Student: How does an antibody grip a surface that is crowded with acidic side chains yet also exposes aromatic rings? My target is a YkgJ family cysteine cluster protein from Planktothrix, and the binder is an Fv, numbered sequentially along each chain.

Target: MTTWLCIKQCGACCHLDPSERPELDQYLAPKDLQLYLSLVGEDGWCINFDSETKECKIYDQRPRFCRVESDIFQELYGIEASELNDFAIDCCQQQIEGVYGDSSPEIERFNQAVGYES

Starting Fv: VH: EVQLVESGGGLVQPGGSLRLSCAASGLTLSSYFMSWVRQAPGKGLEWVSVFYPTGSTKNADSVKGRFTISRDNSKNTLYLQMNSLRAEDTAVYYCARVGILNMLDVWGQGTTVTVSS VL: DIQMTQSPSSLSASVGDRVTITCRASQSISHRLNWYQQKPGKAPKLLIYAAKKLQSGVPSRFSGSGSGTDFTLTISSLQPEDFAIYYCQEYKVLDPPVTFGPGTKVDIK

Backbone model:
Amino acid sequence: MTTWLCIKQCGACCHLDPSERPELDQYLAPKDLQLYLSLVGEDGWCINFDSETKECKIYDQRPRFCRVESDIFQELYGIEASELNDFAIDCCQQQIEGVYGDSSPEIERFNQAVGYES
Amino acid sequence: EVQLVESGGGLVQPGGSLRLSCAASGLTLSSYFMSWVRQAPGKGLEWVSVFYPTGSTKNADSVKGRFTISRDNSKNTLYLQMNSLRAEDTAVYYCARVGILNMLDVWGQGTTVTVSS
Amino acid sequence: DIQMTQSPSSLSASVGDRVTITCRASQSISHRLNWYQQKPGKAPKLLIYAAKKLQSGVPSRFSGSGSGTDFTLTISSLQPEDFAIYYCQEYKVLDPPVTFGPGTKVDIK
Repeated sequence: MTTWLCIKQCGACCHLDPSERPELDQYLAPKDLQLYLSLVGEDGWCINFDSETKECKIYDQRPRFCRVESDIFQELYGIEASELNDFAIDCCQQQIEGVYGDSSPEIERFNQAVGYES
Repeated sequence: EVQLVESGGGLVQPGGSLRLSCAASGLTLSSYFMSWVRQAPGKGLEWVSVFYPTGSTKNADSVKGRFTISRDNSKNTLYLQMNSLRAEDTAVYYCARVGILNMLDVWGQGTTVTVSS
Repeated sequence: DIQMTQSPSSLSASVGDRVTITCRASQSISHRLNWYQQKPGKAPKLLIYAAKKLQSGVPSRFSGSGSGTDFTLTISSLQPEDFAIYYCQEYKVLDPPVTFGPGTKVDIK
């Protein structure tokens, strides 16, 4: 049984580099896309990312495309509420693997925290 | 009951055109990624085109510039407009719903397109 | 640009046999692999998603395993109705274009 959660000291979702996110304009409406691009720092990380804590400085006030919420995910990705858990886990796994690697401490901590077994 | 039904296949000469339809029942097409997948005689499955919930589309390189996927929400129907048809486009064309984890979890029965002189 | 291979391309087995089909990706795809069954004259049917998760309504004799580049579909006790071609399919999250493997044909002896 897996249950999605956001682990501490991860920050993978704050690696916004558009070159690593093909089809971004296919998922984000123009307003959200403009906001997304405005958040990309010079090194590809979000300007709100705290590199010392590896967490978002504005976590509770994140843009909609940074939040794992049923209504947002249905609007952006067309998924049902009952599908959110598995989809969110898959999204986070792919992002963590891309940022930190397939064998990173971060992916291992995430998988353990959500109850995912390879 | 979720069902996808394709139609519009047939025999066509090279260079010709066909429009395939995929009528959906038991699901609202505008809520899902929808895809066309084809299978040439005796061959494997090949992704052809996808329609995003946002209205965006993407085609495989092999059909880019020749095929156009579209959707009519009022009729709950997906289309594939195929132009400049070639012999290698001969296949059974399936309409499929793309579910979470990019699984194609609902398929139609397919419609056959034969491109021959 | 991920290439998928499957082995064997075909096999024959007896009812009750354990059957193993392999799928290999040209680069790591973690767990992002789905398996389909296609019976003659029919559309493909989803069997396994995310490498090992069994789709609703699929018999428990089917199982999936693997991660990274090497994946296996296993039929623990082959039944007459399992005569089909089996396809793997890779994916990336939020990237709808997918690549299918070339298929493995399973014949009943």

Tutor: The largely helical site needs polar partners for E23, E83, D90 and E97, and nonpolar cover for Y27, Y77 and F87. The complexes are modeled, so every structure and binding outcome is a prediction rather than a measurement.

Student: The first design combines heavy-chain F33Y with light-chain Y91D, V93W and L94Y. F33 and L94 lie against the target's Y27 and Y77, Y91 hydrogen-bonds to D90, and V93 contacts F87, D90, C91 and Q94.

Tutor: It is predicted to be severely damaging, and no reliable complex emerges. Aspartate beside D90 may be repelled, and the larger rings may crowd the interface.

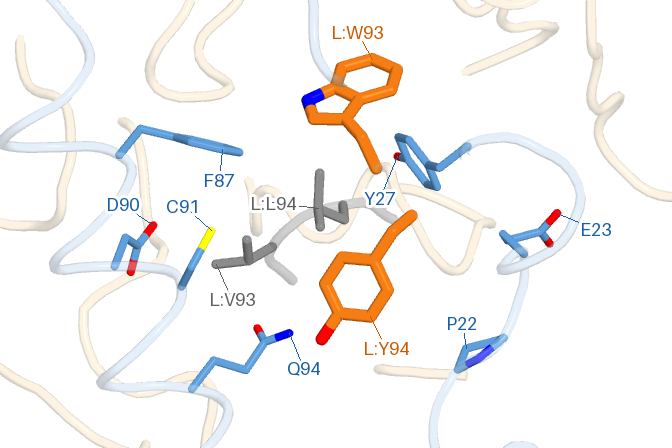
Light-chain L94Y and V93W, overlaid on the parent's pose near target Y27, F87 and C91, with old side chains gray, new ones orange and target residues blue. The close-ups each come from a single predicted structure, whose polar contacts are dashed; the text counts only contacts that most of the models share.

Student: What about heavy-chain S56R with light-chain K92L, V93I and L94Y? S56 rests against Q26, K92 grazes Q94, and V93 and L94 cover F87.

Tutor: By the model, this is far less likely to bind, with no trustworthy placement. L94Y recurs, which makes it a suspect without isolating it.

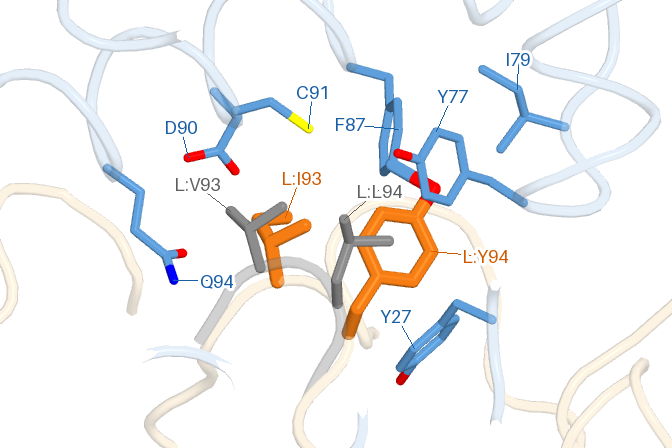
Light-chain V93I and L94Y near target Y27, Y77 and F87.

Student: Take heavy-chain Y32H and Y52F with light-chain H31G and Y91I. Y32 hydrogen-bonds to E80, Y52 meets Q26 and Y27, and H31 and Y91 hydrogen-bond to D90.

Tutor: The prediction is severe damage and an uncertain pose. Glycine and isoleucine cannot replace the side-chain bonds to D90, a plausible cause.

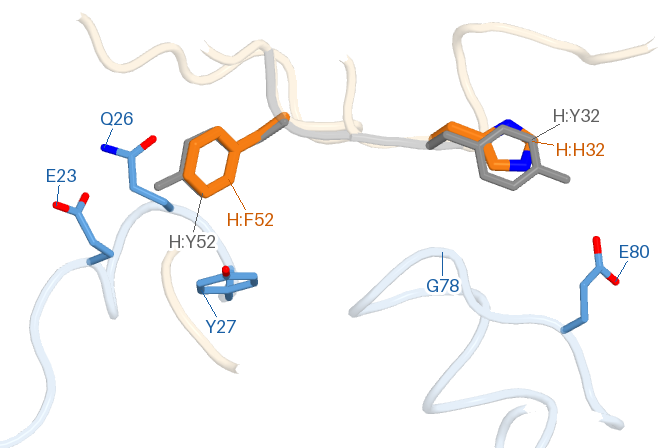
Heavy-chain Y52F and Y32H, overlaid on the parent's pose near target Q26, Y27 and E80.

Student: And heavy-chain Y52V with light-chain D95L? Y52 lies along Q26 and Y27, while D95 sits near the similarly charged E23.

Tutor: Binding becomes much less likely in the model, which finds no dependable arrangement. Valine may be too short to replace the ring, though either substitution could be responsible.

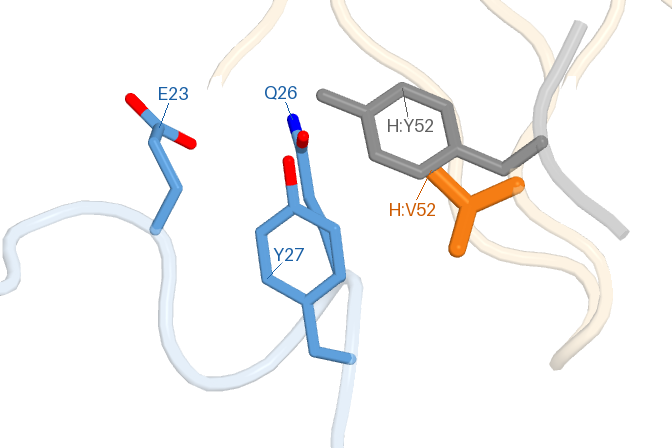
Heavy-chain Y52V near target E23, Q26 and Y27.

Student: How do light-chain A51G and V93I fare? A51 has no consistent target contact; V93, in CDR-L3, nestles among F87, D90, C91 and Q94.

Tutor: They are predicted to be advantageous and enter the parent sequence. I93 keeps those neighbors and the backbone bond to Q94, while light-chain R32 gains a bond to D90's backbone. Isoleucine may fill the space better, but G51, still making no steady contact, could contribute indirectly.

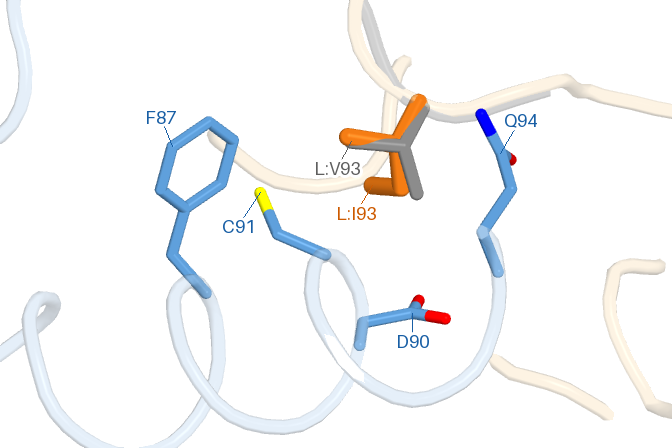
Light-chain V93I among target F87, D90, C91 and Q94.

Student: Next is heavy-chain I100H alone. In the parent, this CDR-H3 isoleucine touches I79, E83 and F87.

Tutor: The design is more likely to bind, by the model, so H100 is carried forward. It contacts only E83. A polar ring may suit that acidic neighbor, though the contacts alone do not explain the gain.

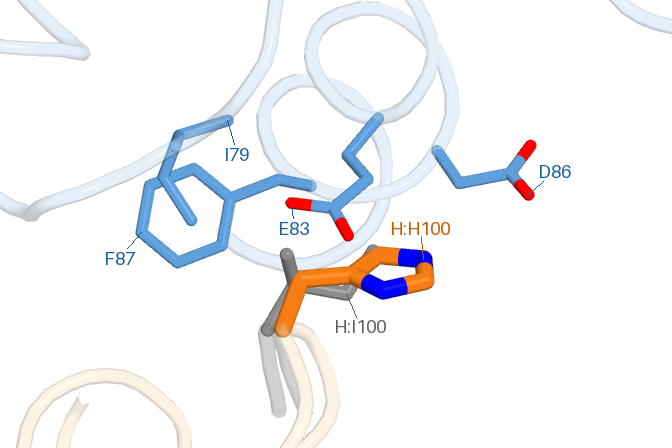
Heavy-chain I100H near target I79, E83 and F87.

Student: Consider heavy-chain F33V and K58D with light-chain I93V and P96L. F33 contacts Y27, K58 forms a salt bridge with E23, I93 sits against F87, and P96 brushes Y27.

Tutor: The set is predicted to be damaging. V33 scarcely reaches Y27, D58 puts negative charge beside E23, and light-chain L94 loses its backbone bond to Y27. V93 keeps its neighbors, and L96 skims E23. Repulsion and poorer aromatic contact probably both matter.

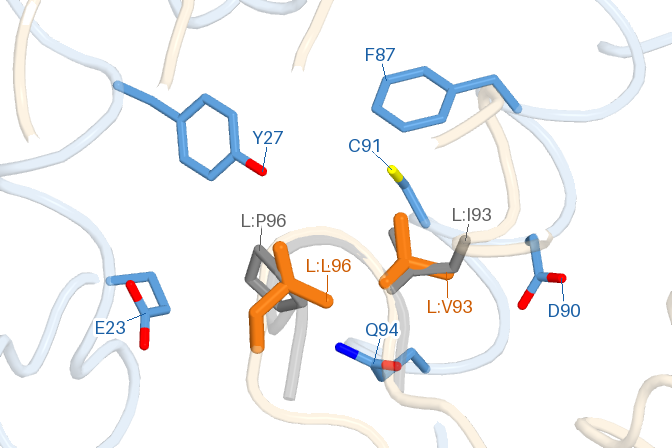
Light-chain I93V and P96L near target E23, Y27 and F87.

Student: What does light-chain D95L do alone, replacing the aspartate near E23?

Tutor: It is predicted to be tolerated, with no gain, so the parent stays. Leucine rests against E23, removing the repulsion but offering no polar partner. This points toward heavy-chain Y52V as the earlier pair's problem, although the parent has since changed.

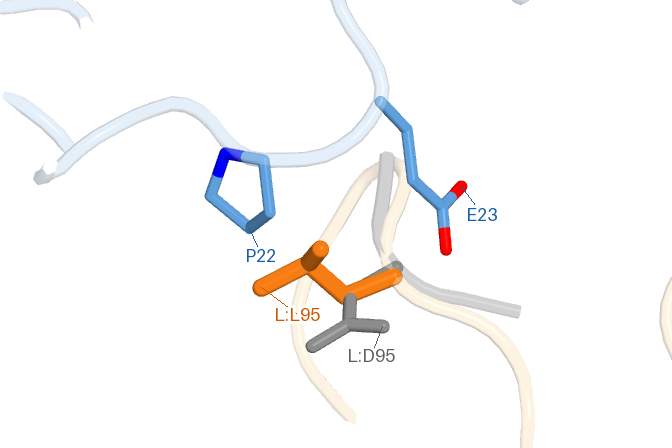
Light-chain D95L beside target P22 and E23.

Student: Suppose we pair heavy-chain K58N with light-chain L94F. K58 bridges to E23; L94 touches Y27, Y77 and F87.

Tutor: The model finds binding about equally likely, and neither is kept. N58 hydrogen-bonds to E23, while F94 retains the aromatic contacts and adds C91. The salt bridge looks dispensable, unless the substitutions offset each other.

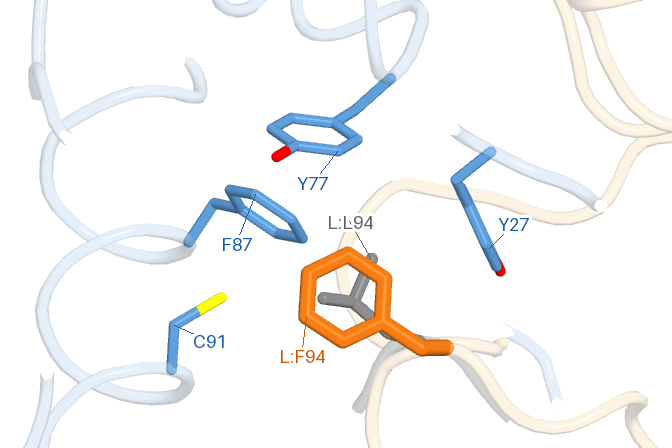
Light-chain L94F among target Y27, Y77, F87 and C91.

Student: Now heavy-chain H100S comes with light-chain S30F, Y91D and P96A. H100 contacts E83, S30 hydrogen-bonds to E97, Y91 bonds to D90, and P96 grazes Y27.

Tutor: Heavy damage is predicted, without a credible complex. Y91D again brings an acid toward D90, and phenylalanine cannot hydrogen-bond to E97; either might contribute.

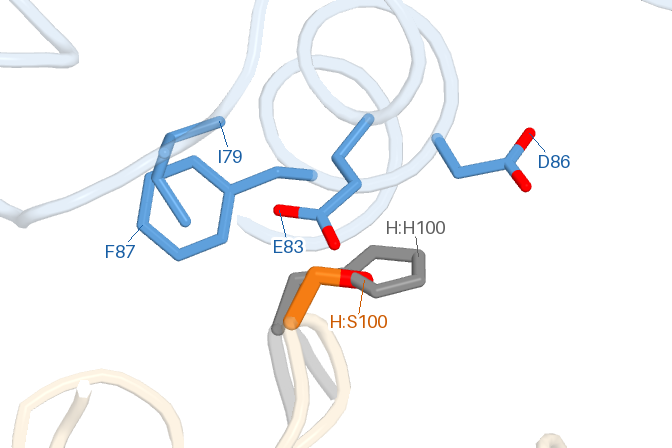
Heavy-chain H100S, overlaid on the parent's pose near target E83, D86 and F87.

Student: What about heavy-chain H100N with light-chain K92F? H100 leans on E83, and K92 only just reaches Q94.

Tutor: This design is less likely to bind, by the model. Yet N100 keeps E83 contact and bonds to its backbone, and F92 settles against Q94. The contacts do not explain the decline; losing a positive charge near this acidic surface might.

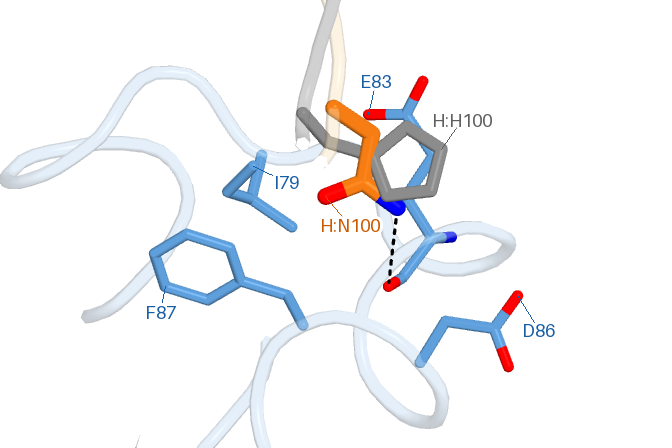
Heavy-chain H100N near target E83, D86 and F87.

Student: Then light-chain S30H and K52H? S30 hydrogen-bonds to E97, and K52 to the backbone of E117.

Tutor: Together they are predicted to be strongly damaging. H30 bonds to E97 and D102, but light-chain S28 loses its D102 bond, and H52 merely brushes Y116. The lysine's reach and charge may be missed, or H30 may crowd its loop.

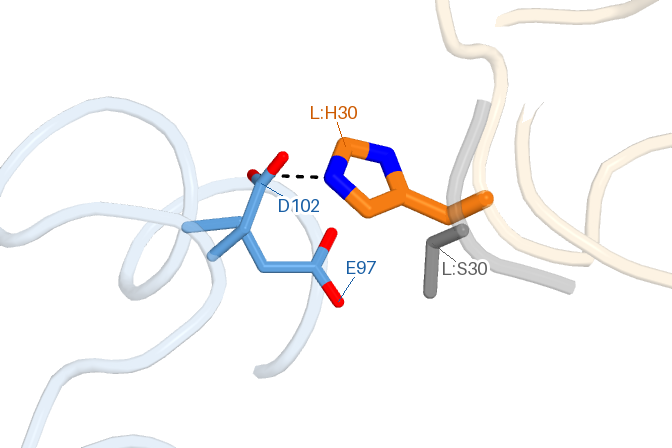
Light-chain S30H beside target E97 and D102.

Student: Another design has heavy-chain F33H with light-chain K52V, I93F and L94N. F33 touches Y27, K52 bonds to E117, and I93 and L94 cover F87.

Tutor: The model makes binding far less likely and cannot place the antibody reliably. Polar replacements facing the aromatic patch, a rigid ring at 93 and the lost lysine are all possible causes.

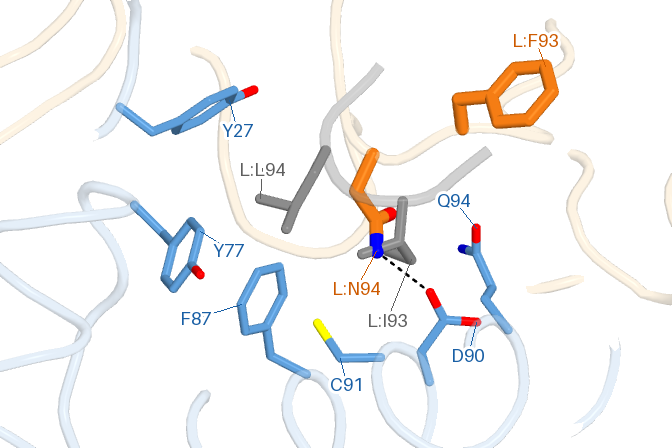
Light-chain L94N and I93F near target Y27, Y77 and F87.

Student: How does light-chain P96M do alone, given proline's faint contact with Y27?

Tutor: It is predicted to be tolerated, leaving the parent unchanged. Unlike proline, methionine has a backbone NH, and its backbone bonds to E23. However, light-chain L94 loses its Y27 backbone bond and heavy-chain K58 loses some E23 contact, so the effects may cancel.

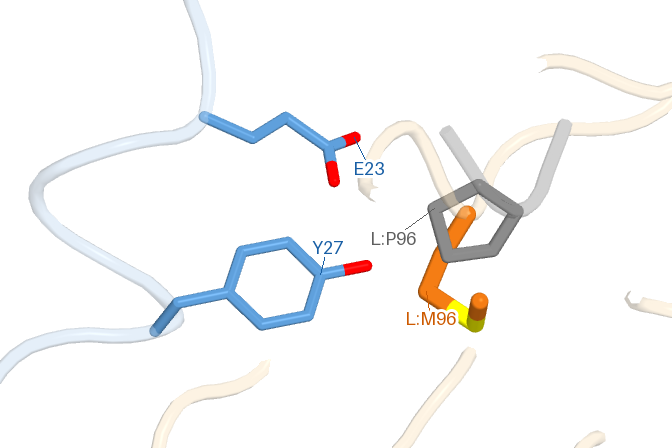
Light-chain P96M near target E23 and Y27.

Student: And light-chain I93G? The isoleucine lies against F87, D90 and C91, with its backbone bonded to Q94.

Tutor: That single substitution is predicted to be severely damaging. Glycine retains only a glancing contact with Q94, while light-chain Y91 loses its D90 bond and R32 its bond to D90's backbone. The side chain at 93 apparently both fills space and steadies its polar neighbors.

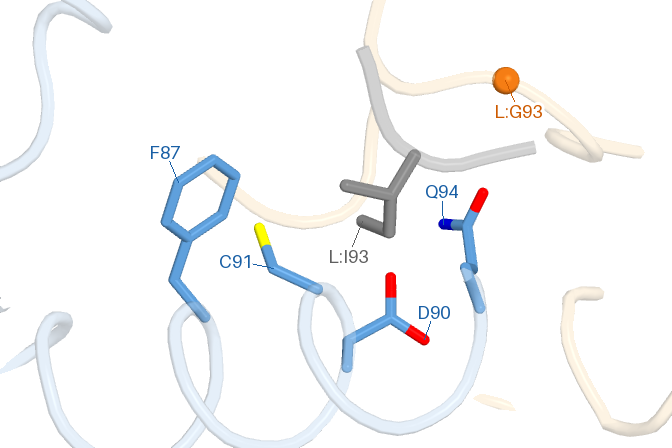
Light-chain I93G near target F87, D90, C91 and Q94.

Student: What happens with heavy-chain H100R and light-chain S30N, where the parent contacts E83 and E97, respectively?

Tutor: By the model, binding is less likely. R100 forms salt bridges with E83 and D86 and touches F87, and N30 keeps the E97 bond. But light-chain S28 loses D102 again, and heavy-chain D105 now sits near E83. These costs may outweigh the attraction.

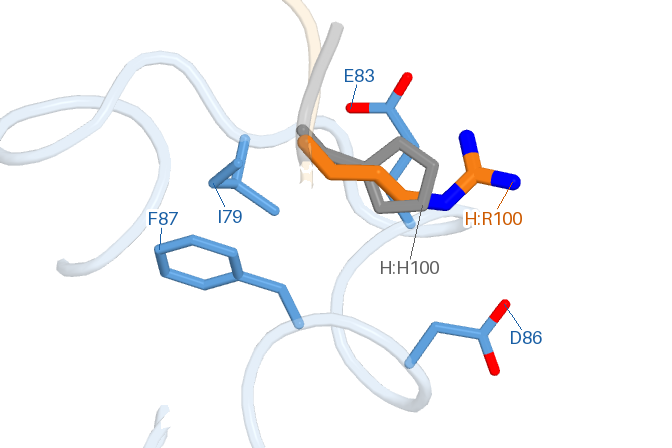
Heavy-chain H100R near target E83, D86 and F87.

Student: Take heavy-chain K58N with light-chain I93M, D95S and P96M. K58 bridges to E23, I93 contacts F87, D90 and C91, D95 faces E23's negative charge, and P96 grazes Y27.

Tutor: This combination is predicted to be advantageous and becomes the parent sequence. M93 adds side-chain contact with Q94. S95 hydrogen-bonds to E23 and, through its backbone, to Y27; M96's backbone bonds to E23 while the residue lies against Y27. N58 hardly reaches E23, and heavy-chain S56 and light-chain L94 lose their bonds to Q26 and Y27, respectively. Turning repulsion into hydrogen bonding plausibly helps, but no substitution earns sole credit.

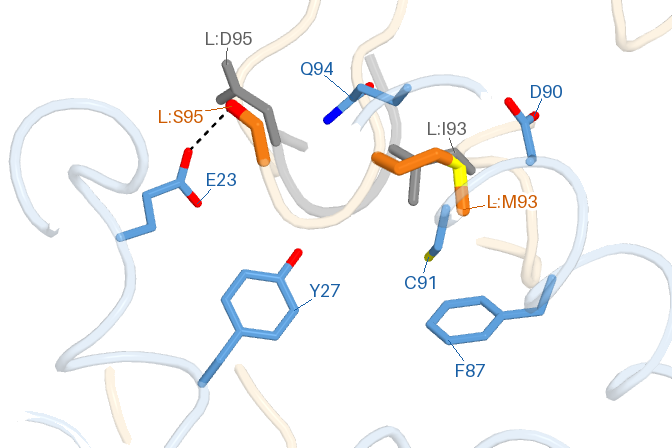
Light-chain I93M and D95S near target E23, Y27, F87 and Q94.

Student: Which design is best overall?

Tutor: That last one, which has a confidently modeled interface and is predicted to be far more likely to bind than the start. It carries heavy-chain K58N and I100H and light-chain A51G, V93M, D95S and P96M.

Final Fv: VH: EVQLVESGGGLVQPGGSLRLSCAASGLTLSSYFMSWVRQAPGKGLEWVSVFYPTGSTNNADSVKGRFTISRDNSKNTLYLQMNSLRAEDTAVYYCARVGHLNMLDVWGQGTTVTVSS VL: DIQMTQSPSSLSASVGDRVTITCRASQSISHRLNWYQQKPGKAPKLLIYAGKKLQSGVPSRFSGSGSGTDFTLTISSLQPEDFAIYYCQEYKMLSMPVTFGPGTKVDIK

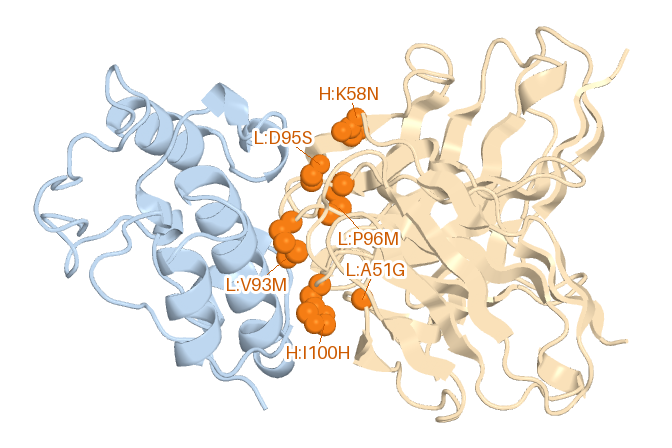
The final complex, with the target pale blue, the binder pale orange and side chains that differ from the start as orange spheres.

Student: So what does this target want from a binder?

Tutor: The predictions favor a nonpolar center ringed by hydrogen-bond donors. Light-chain 93 needs an aliphatic side chain against F87 and C91, with methionine in the best design. Leucine or phenylalanine at light-chain 94, together with heavy-chain F33 and Y52, covers the aromatic patch.

Around it, they favor light-chain H31, R32 and Y91 at D90, S30 and R32 at E97, K52 near E117, and S95 with the backbone of M96 at E23. Heavy-chain histidine at 100 suits E83.

They argue most directly against glycine at light-chain 93. Evidence from combined substitutions also disfavors large rings there, acids facing D90 or E23, larger residues at light-chain 30, and shrinking the heavy-chain aromatics. Extra salt bridges alone do not guarantee better predicted binding.